Interviewer: The target is a PemK/MazF family toxin from a type II toxin-antitoxin system of Azospirillum doebereinerae: MKRGDLVTIAQKGDYECKPRPAIVIQSDFFDAMDSVTVCLLTGERTEIATIRPALEPDEMNSLRERSWVQVDKIATIRRERVGKIFGRVSDTDMKRITASVAVFLGIA

The starting design is a 76-residue minibinder: MESIVEVSGVNPENEYIEFEIEYNGEKYHNFYFFEDPEEFEALGIEEGSRLKLTYTAEPEYQDVSLIVSKVEIVEQ

Predicted complex (target, then binder):
């Protein structure tokens, strides 16, 4: 599992399981840790969409529709809750995501 | 709806299974959390097990959400 991978996360919903797509944002330097830090994805454009990078579907990322990276919804989960790596973003898109995360966290 | 799925992963600690399910001609990776630990243990599910799921499905962003009402092991 590497930075820029798109993953499906096992998450228990109110009534049943609800799979959630996310992108790995932690440095590959920490790949041996028992946890992984991700940003959630959404298909809905929201009032804060100007800070959420847009991703267009392509063969590499395997997204089914235009998506936004929720840089404001960062989560650290156990690695075992990652079900499937279904795609990967381009280096160009990952640079945009990195910049947005840095702005959100107040470090750029 | 009813579907036969093949279990592709089992998480015993959190009592859930993983499988692929087809919805509207597309394949989705999905999970089912057992609420009853005795049911989970009694079924003896492992990777490669084939299950009949009785469920309702709702399209979600990127995924499909399942509300499962019944799980049965399919014998050969």
């Amino acid at each position: 599992m590497k930075r820029g991978d798109l993953v499906t996360i096992a998450q228990k919903g109110d009534y049943e399981c609800k799979p959630r797509p996310a992108i790995v944002i932690q440095s590959d330097f920490f790949d041996a840790m028992d946890s992984v830090t991700v940003c959630l994805l959404t298909g809905e454009r929201t009032e804060i969409a100007t800070i959420r990078p847009a991703l267009e579907p392509d063969e590499m990322n395997s997204l089914r529709e235009r998506s936004w990276v929720q840089v404001d919804k960062i989560a650290t989960i156990r690695r075992e809750r990652v079900g499937k790596i279904f795609g990967r973003v381009s280096d160009t898109d990952m640079k945009r995501i990195t910049a947005s995360v840095a702005v959100f966290l107040g470090i750029a | 709806m009813e579907s036969i799925v093949e279990v592709s992963g089992v998480n015993p600690e959190n009592e859930y299974i993983e499988f692929e399910i087809e919805y509207n001609g597309e394949k989705y990776h999905n999970f089912y959390f057992f609420e009853d630990p005795e049911e989970f243990e009694a079924l003896g599910i492992e990777e490669g097990s084939r299950l009949k799921l009785t469920y309702t499905a709702e399209p979600e962003y990127q995924d499909v959400s399942l509300i499962v009402s019944k799980v049965e092991i399919v014998e050969q």

Where do they meet?

Designer: Binder F31 and F33 cover a strand surface around target A10. Binder Y61 and Q62 reach from a loop toward target P21, while target R64, R78, R81 and K84 offer positive charges. All structures and binding effects here are model predictions, not experimental findings.

Interviewer: Are the binder substitutions E13G, H29N and Y61F expected to increase affinity?

Designer: Yes, an increase is expected, and this design becomes the parent, our best so far. Glycine removes a negative charge near target E80, and binder E15 gains salt bridges to target R78 and R81. F61 loses tyrosine's hydrogen bond to target S67 but keeps most neighbours, while N29 still touches target K84. Their separate contributions are unknown.

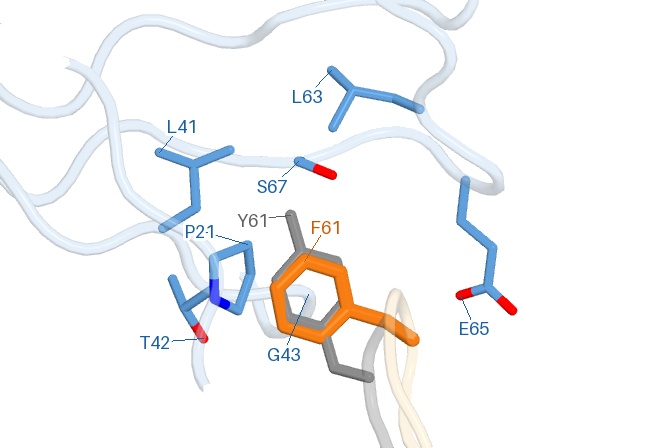
Y61F near target P21, L41 and S67, with the old side chain gray, the new orange and target residues blue. Dashes in these pictures mark polar contacts in a single prediction; the text goes by what most predictions agree on, which may be fewer bonds.

Interviewer: Y16A, Q62I and V64S would impair recognition. True?

Designer: True, severely: no reliable complex is predicted. Binder Y16 touched target A10, V64 grazed target P19, and Q62 hydrogen-bonded to the target backbone at S62 and R64. Isoleucine's side chain cannot make such bonds, which may contribute.

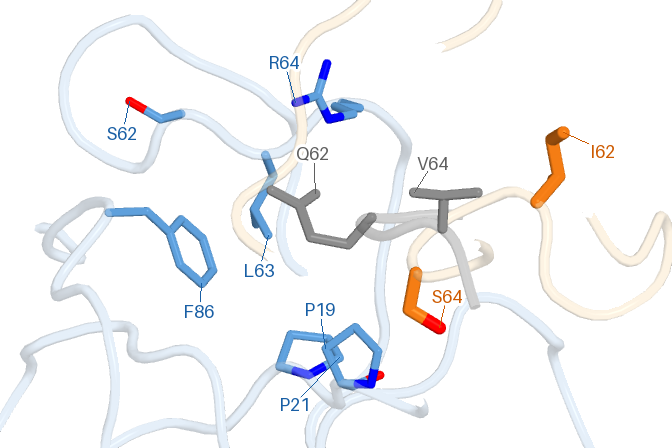
Q62I and V64S, laid onto the earlier pose, near target P19, S62 and R64.

Interviewer: Is the L66I design a poorer binder than the parent?

Designer: Yes, far poorer in prediction, with no dependable placement. Strand residue L66 rested against target C17 and shared a backbone hydrogen bond with it. Isoleucine is equally hydrophobic, so leucine's particular shape probably matters.

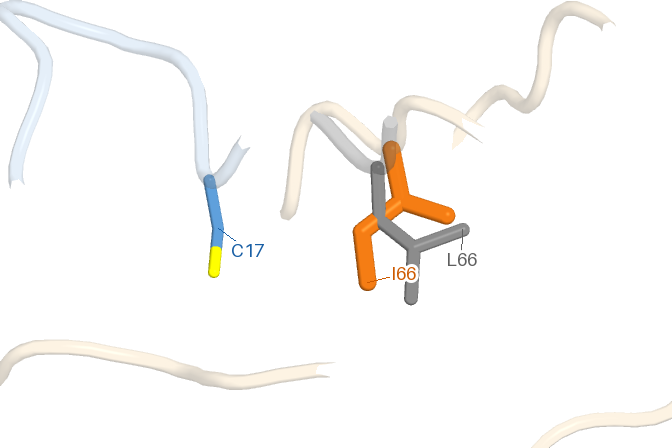
L66I beside target C17.

Interviewer: Do E18R, Y28M and L66M reduce affinity?

Designer: Yes, predicted affinity falls sharply and the pose becomes uncertain. Binder E18 hydrogen-bonded to target K84's backbone, Y28 lay against target R64, and L66 against target C17. Arginine near a lysine could repel, but all three positions are suspects.

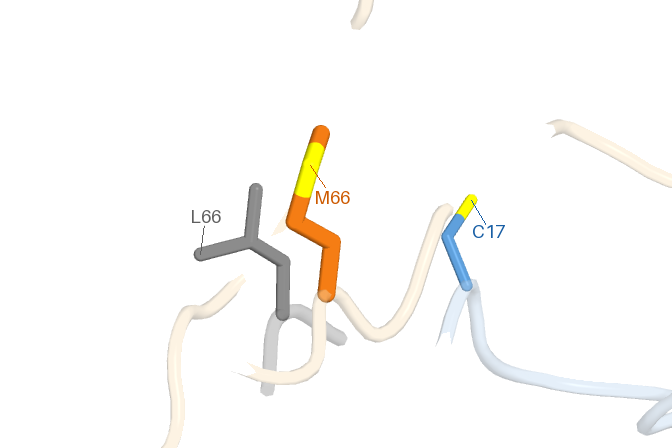
L66M beside target C17.

Interviewer: How would Y16F change engagement?

Designer: Modelled engagement is about unchanged, and the parent stays. The hydrogen bond to target E80's backbone and the contact with target A10 disappear, leaving a faint touch on E80. The tyrosine hydroxyl seems dispensable.

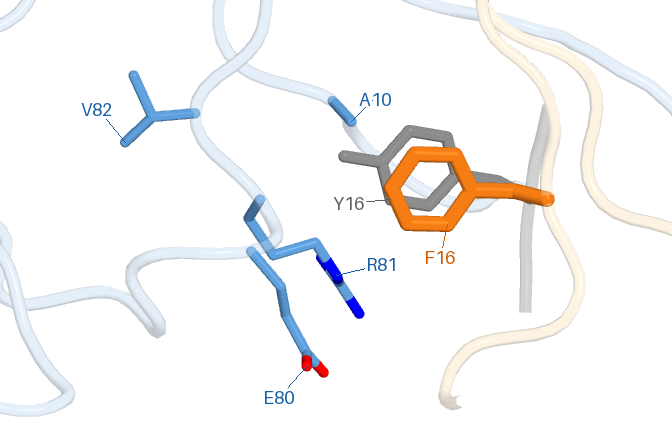
Y16F near target A10 and E80.

Interviewer: After E20D, does the binder attach better?

Designer: Yes, it is predicted to, making this the parent. Strand residue E20 had no stable partner, whereas D20 forms a salt bridge with target K84; the shorter side chain apparently positions the charge better. Binder N29 also gains a hydrogen bond to that lysine's backbone, though binder E15 loses its bridge to target R78.

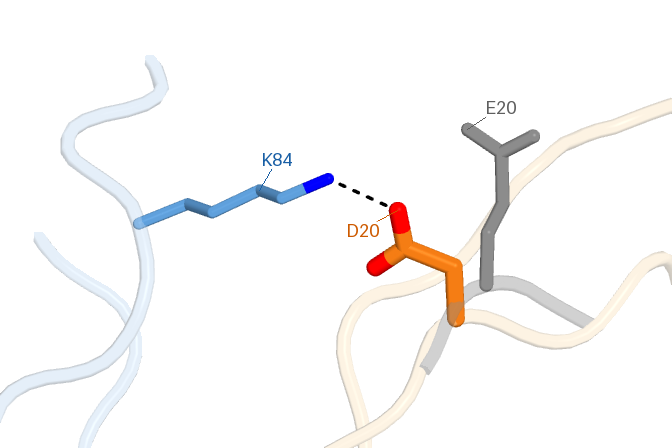
E20D beside target K84.

Interviewer: Are F31I, Y32D and E35F expected to increase affinity?

Designer: No, a large decrease is expected, without a trustworthy pose. Binder F31 spanned target T8, I9, A10, P19 and G83, Y32 touched target C17, and E35 had no lasting partner. Losing two aromatic rings plausibly strips away hydrophobic contact.

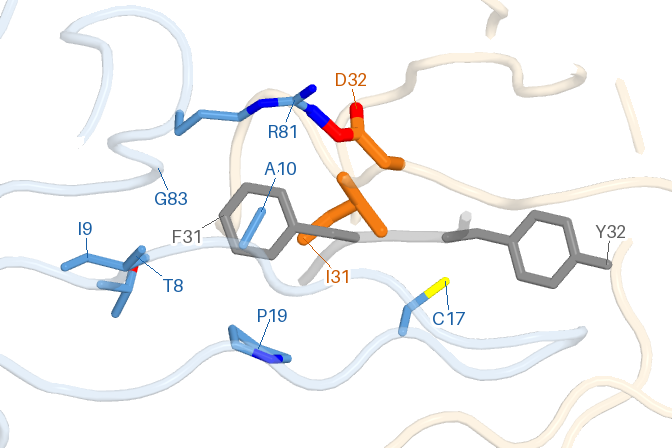
F31I and Y32D near target A10, C17 and P19.

Interviewer: N29T, S65K and L66V would impair recognition. True?

Designer: True, badly: the prediction cannot settle on a complex. Threonine may not reach target K84's backbone as N29 did, and lysine adds positive charge where S65 brushed target K18. Valine also branches next to the backbone, like the isoleucine tried at binder position 66.

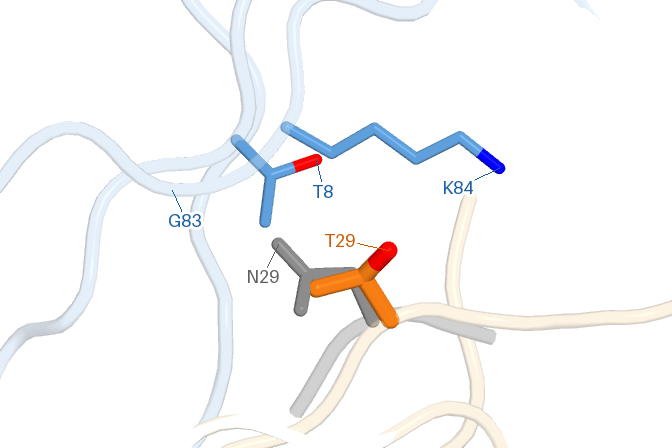
N29T near target T8, G83 and K84.

Interviewer: Is the design with F31Y and F61L a poorer binder?

Designer: Yes, much poorer by prediction, and its placement is unresolved. Tyrosine adds a hydroxyl at the contact around target A10, while leucine removes the ring lying against target P21, L41 and T42. Either could be responsible.

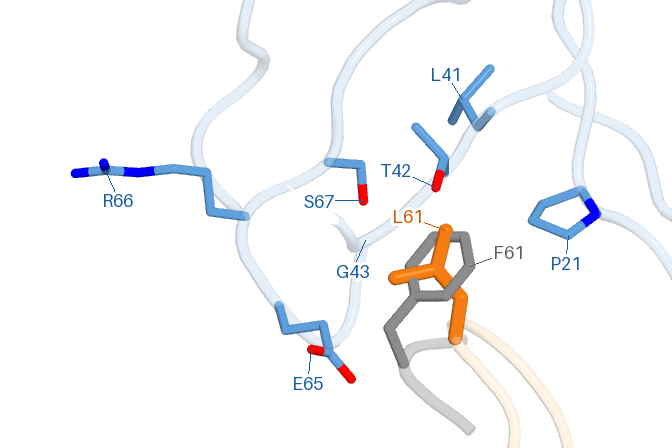
F61L near target P21, L41 and T42.

Interviewer: Do E26W, F31W and L66W reduce affinity?

Designer: Yes, computed affinity drops steeply, leaving no credible pose. Tryptophan cannot replace binder E26's salt bridge to target R64, and its bulk may crowd the neighbouring sites at target P19 and C17.

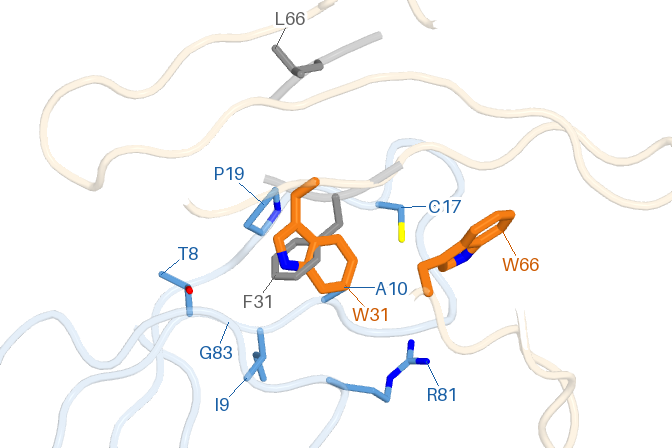
F31W and L66W near target A10, C17 and P19.

Interviewer: How would F31W, F33Y and I67F change engagement?

Designer: They greatly weaken predicted engagement, and no convincing complex emerges. Binder F31 and F33 shared target A10, while I67 touched target E16. Every replacement is larger, so crowding is a possible cause.

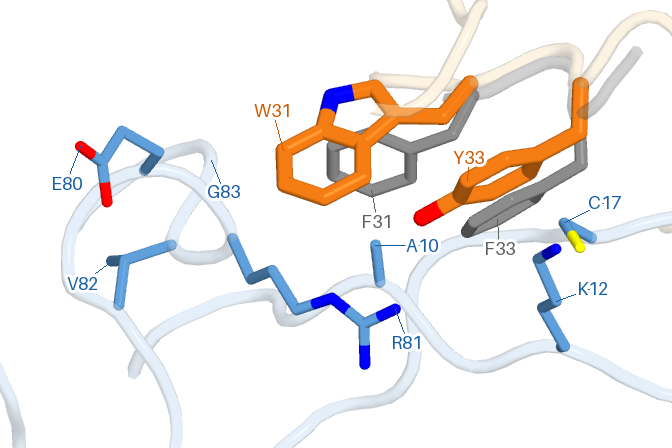
F31W and F33Y near target A10, K12 and G83.

Interviewer: After G13S and N14D, does the binder attach better?

Designer: Yes, in the model, and both carry forward. Neither loop position had a stable contact, and S13 still has none. D14, however, forms salt bridges with target R78 and R81, the likelier source of the gain, and binder F33 regains contact with that R81.

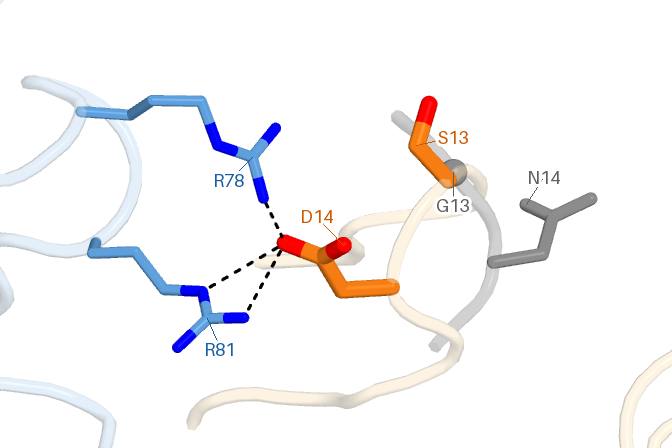
N14D and G13S near target R78 and R81, with the old binder laid onto the new pose.

Interviewer: Are E18D, K27R and E58D expected to increase affinity?

Designer: No, a large decrease is expected, although every charge is preserved. D18 loses a light touch on target G83 and K84, R27 keeps the backbone hydrogen bond to target R64, and position 58 remains unengaged. Binder F33 leaves target R81, but these small shifts hardly explain the drop.

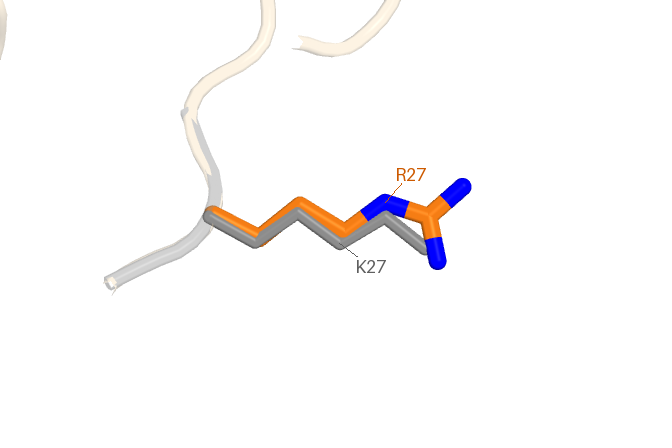
K27R, with no target residue close enough to draw.

Interviewer: E15K, Y16L and I67K would impair recognition. True?

Designer: Not true; predicted recognition improves, giving a new parent. L16 still touches target A10 and R81, without tyrosine's hydrogen bond. Binder position 15 has no steady partner before or after, and K67 only skims target E16, though their opposite charges may help. Binder N11 gains contact with target E80, and N29 with target T8. No substitution can be credited alone.

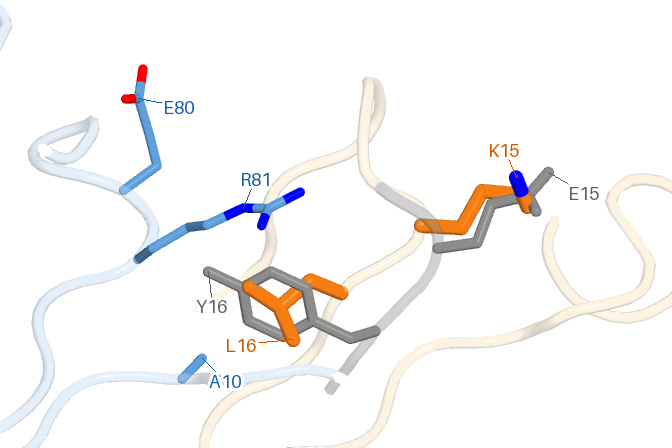
Y16L and E15K near target A10, E80 and R81.

Interviewer: Is the design with Y28I, N30Q and Q62E a poorer binder?

Designer: Yes, predicted to be far poorer, with no reliable pose. Binder Y28 lay against target R64, and N30 against target P19. Glutamate at binder position 62 lacks glutamine's hydrogen-bond donor, possibly upsetting its bonds to the target backbone.

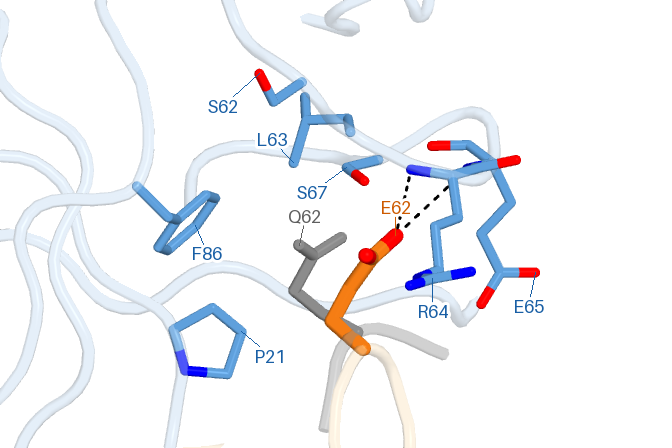
Q62E near target S62, R64 and F86.

Interviewer: Does L16A reduce affinity?

Designer: No, predicted affinity seems steady, and the parent keeps leucine. Alanine gives up the contacts with target A10 and R81, so these appear to contribute little. That suggests the earlier loss involving Y16A owed more to Q62I or V64S.

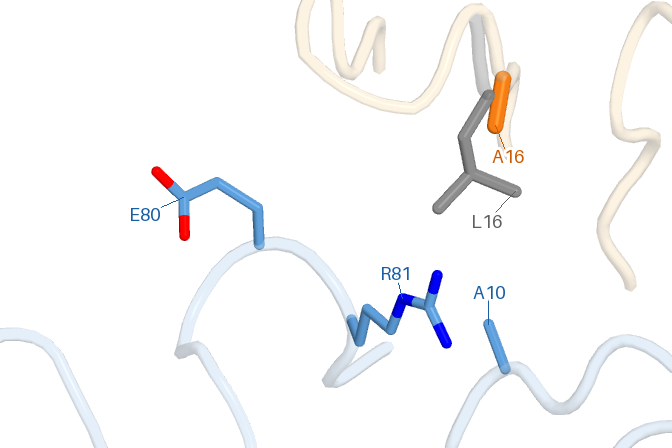
L16A near target A10, E80 and R81.

Interviewer: How would F31I and F61L change engagement?

Designer: They weaken modelled engagement greatly. I31 keeps target A10 and reaches R81, but loses T8, I9, P19 and G83. L61 retains most of its neighbours, so the loss of the ring at binder position 31 looks the likelier cause.

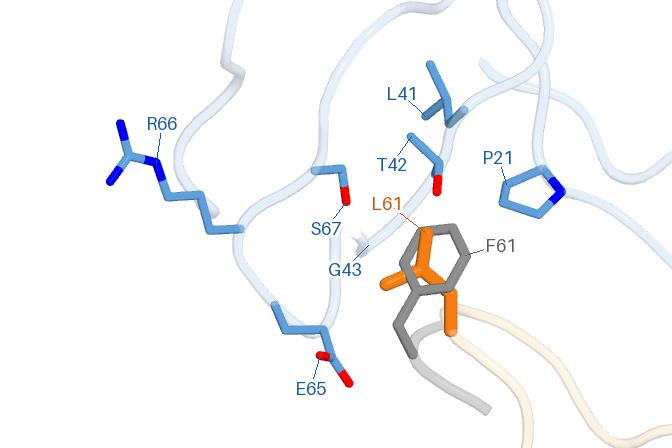
F61L near target P21, L41 and S67.

Interviewer: After E26I, F31Y and D63I, does the binder attach better?

Designer: No, it is predicted to attach far less well. Y31 gains a hydrogen bond to target G83's backbone but loses target T8, and I63 extends from target P19 to K18 and P21. Meanwhile I26 forfeits the salt bridge to target R64, which binder K27 and Y28 also release. The new contacts apparently cannot compensate.

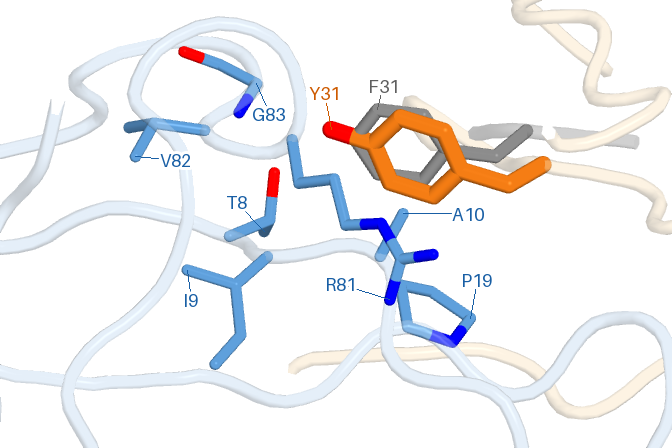
F31Y near target A10, P19 and G83.

Interviewer: Which design is best overall?

Designer: The one carrying E13S, N14D, E15K, Y16L, E20D, H29N, Y61F and I67K, predicted to bind far better than the start, with a confident interface: MESIVEVSGVNPSDKLIEFDIEYNGEKYNNFYFFEDPEEFEALGIEEGSRLKLTYTAEPEFQDVSLKVSKVEIVEQ

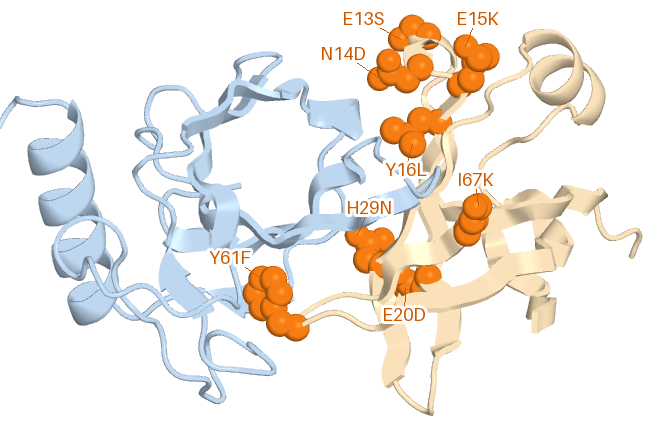
The final complex, target pale blue and binder pale orange, with side chains that differ from the start as orange spheres.

Interviewer: What does this target want from a binder?

Designer: The predictions favor a hydrophobic centre: binder F31 and F33 around target A10, F61 against target P21 and L41, and L66 beside target C17. Around it they favor hydrogen bonds to the target backbone from binder N29 and Q62, and acids facing target positive charges: binder D14 at R81, D20 at K84 and E26 at R64. Binder position 16 tolerates several sizes.

They disfavor replacing binder L66, even with isoleucine. Designs that shrink or enlarge F31, replace Q62, put leucine at 61 or remove E26's charge also fare badly, although those substitutions always come with others, so their individual costs remain uncertain.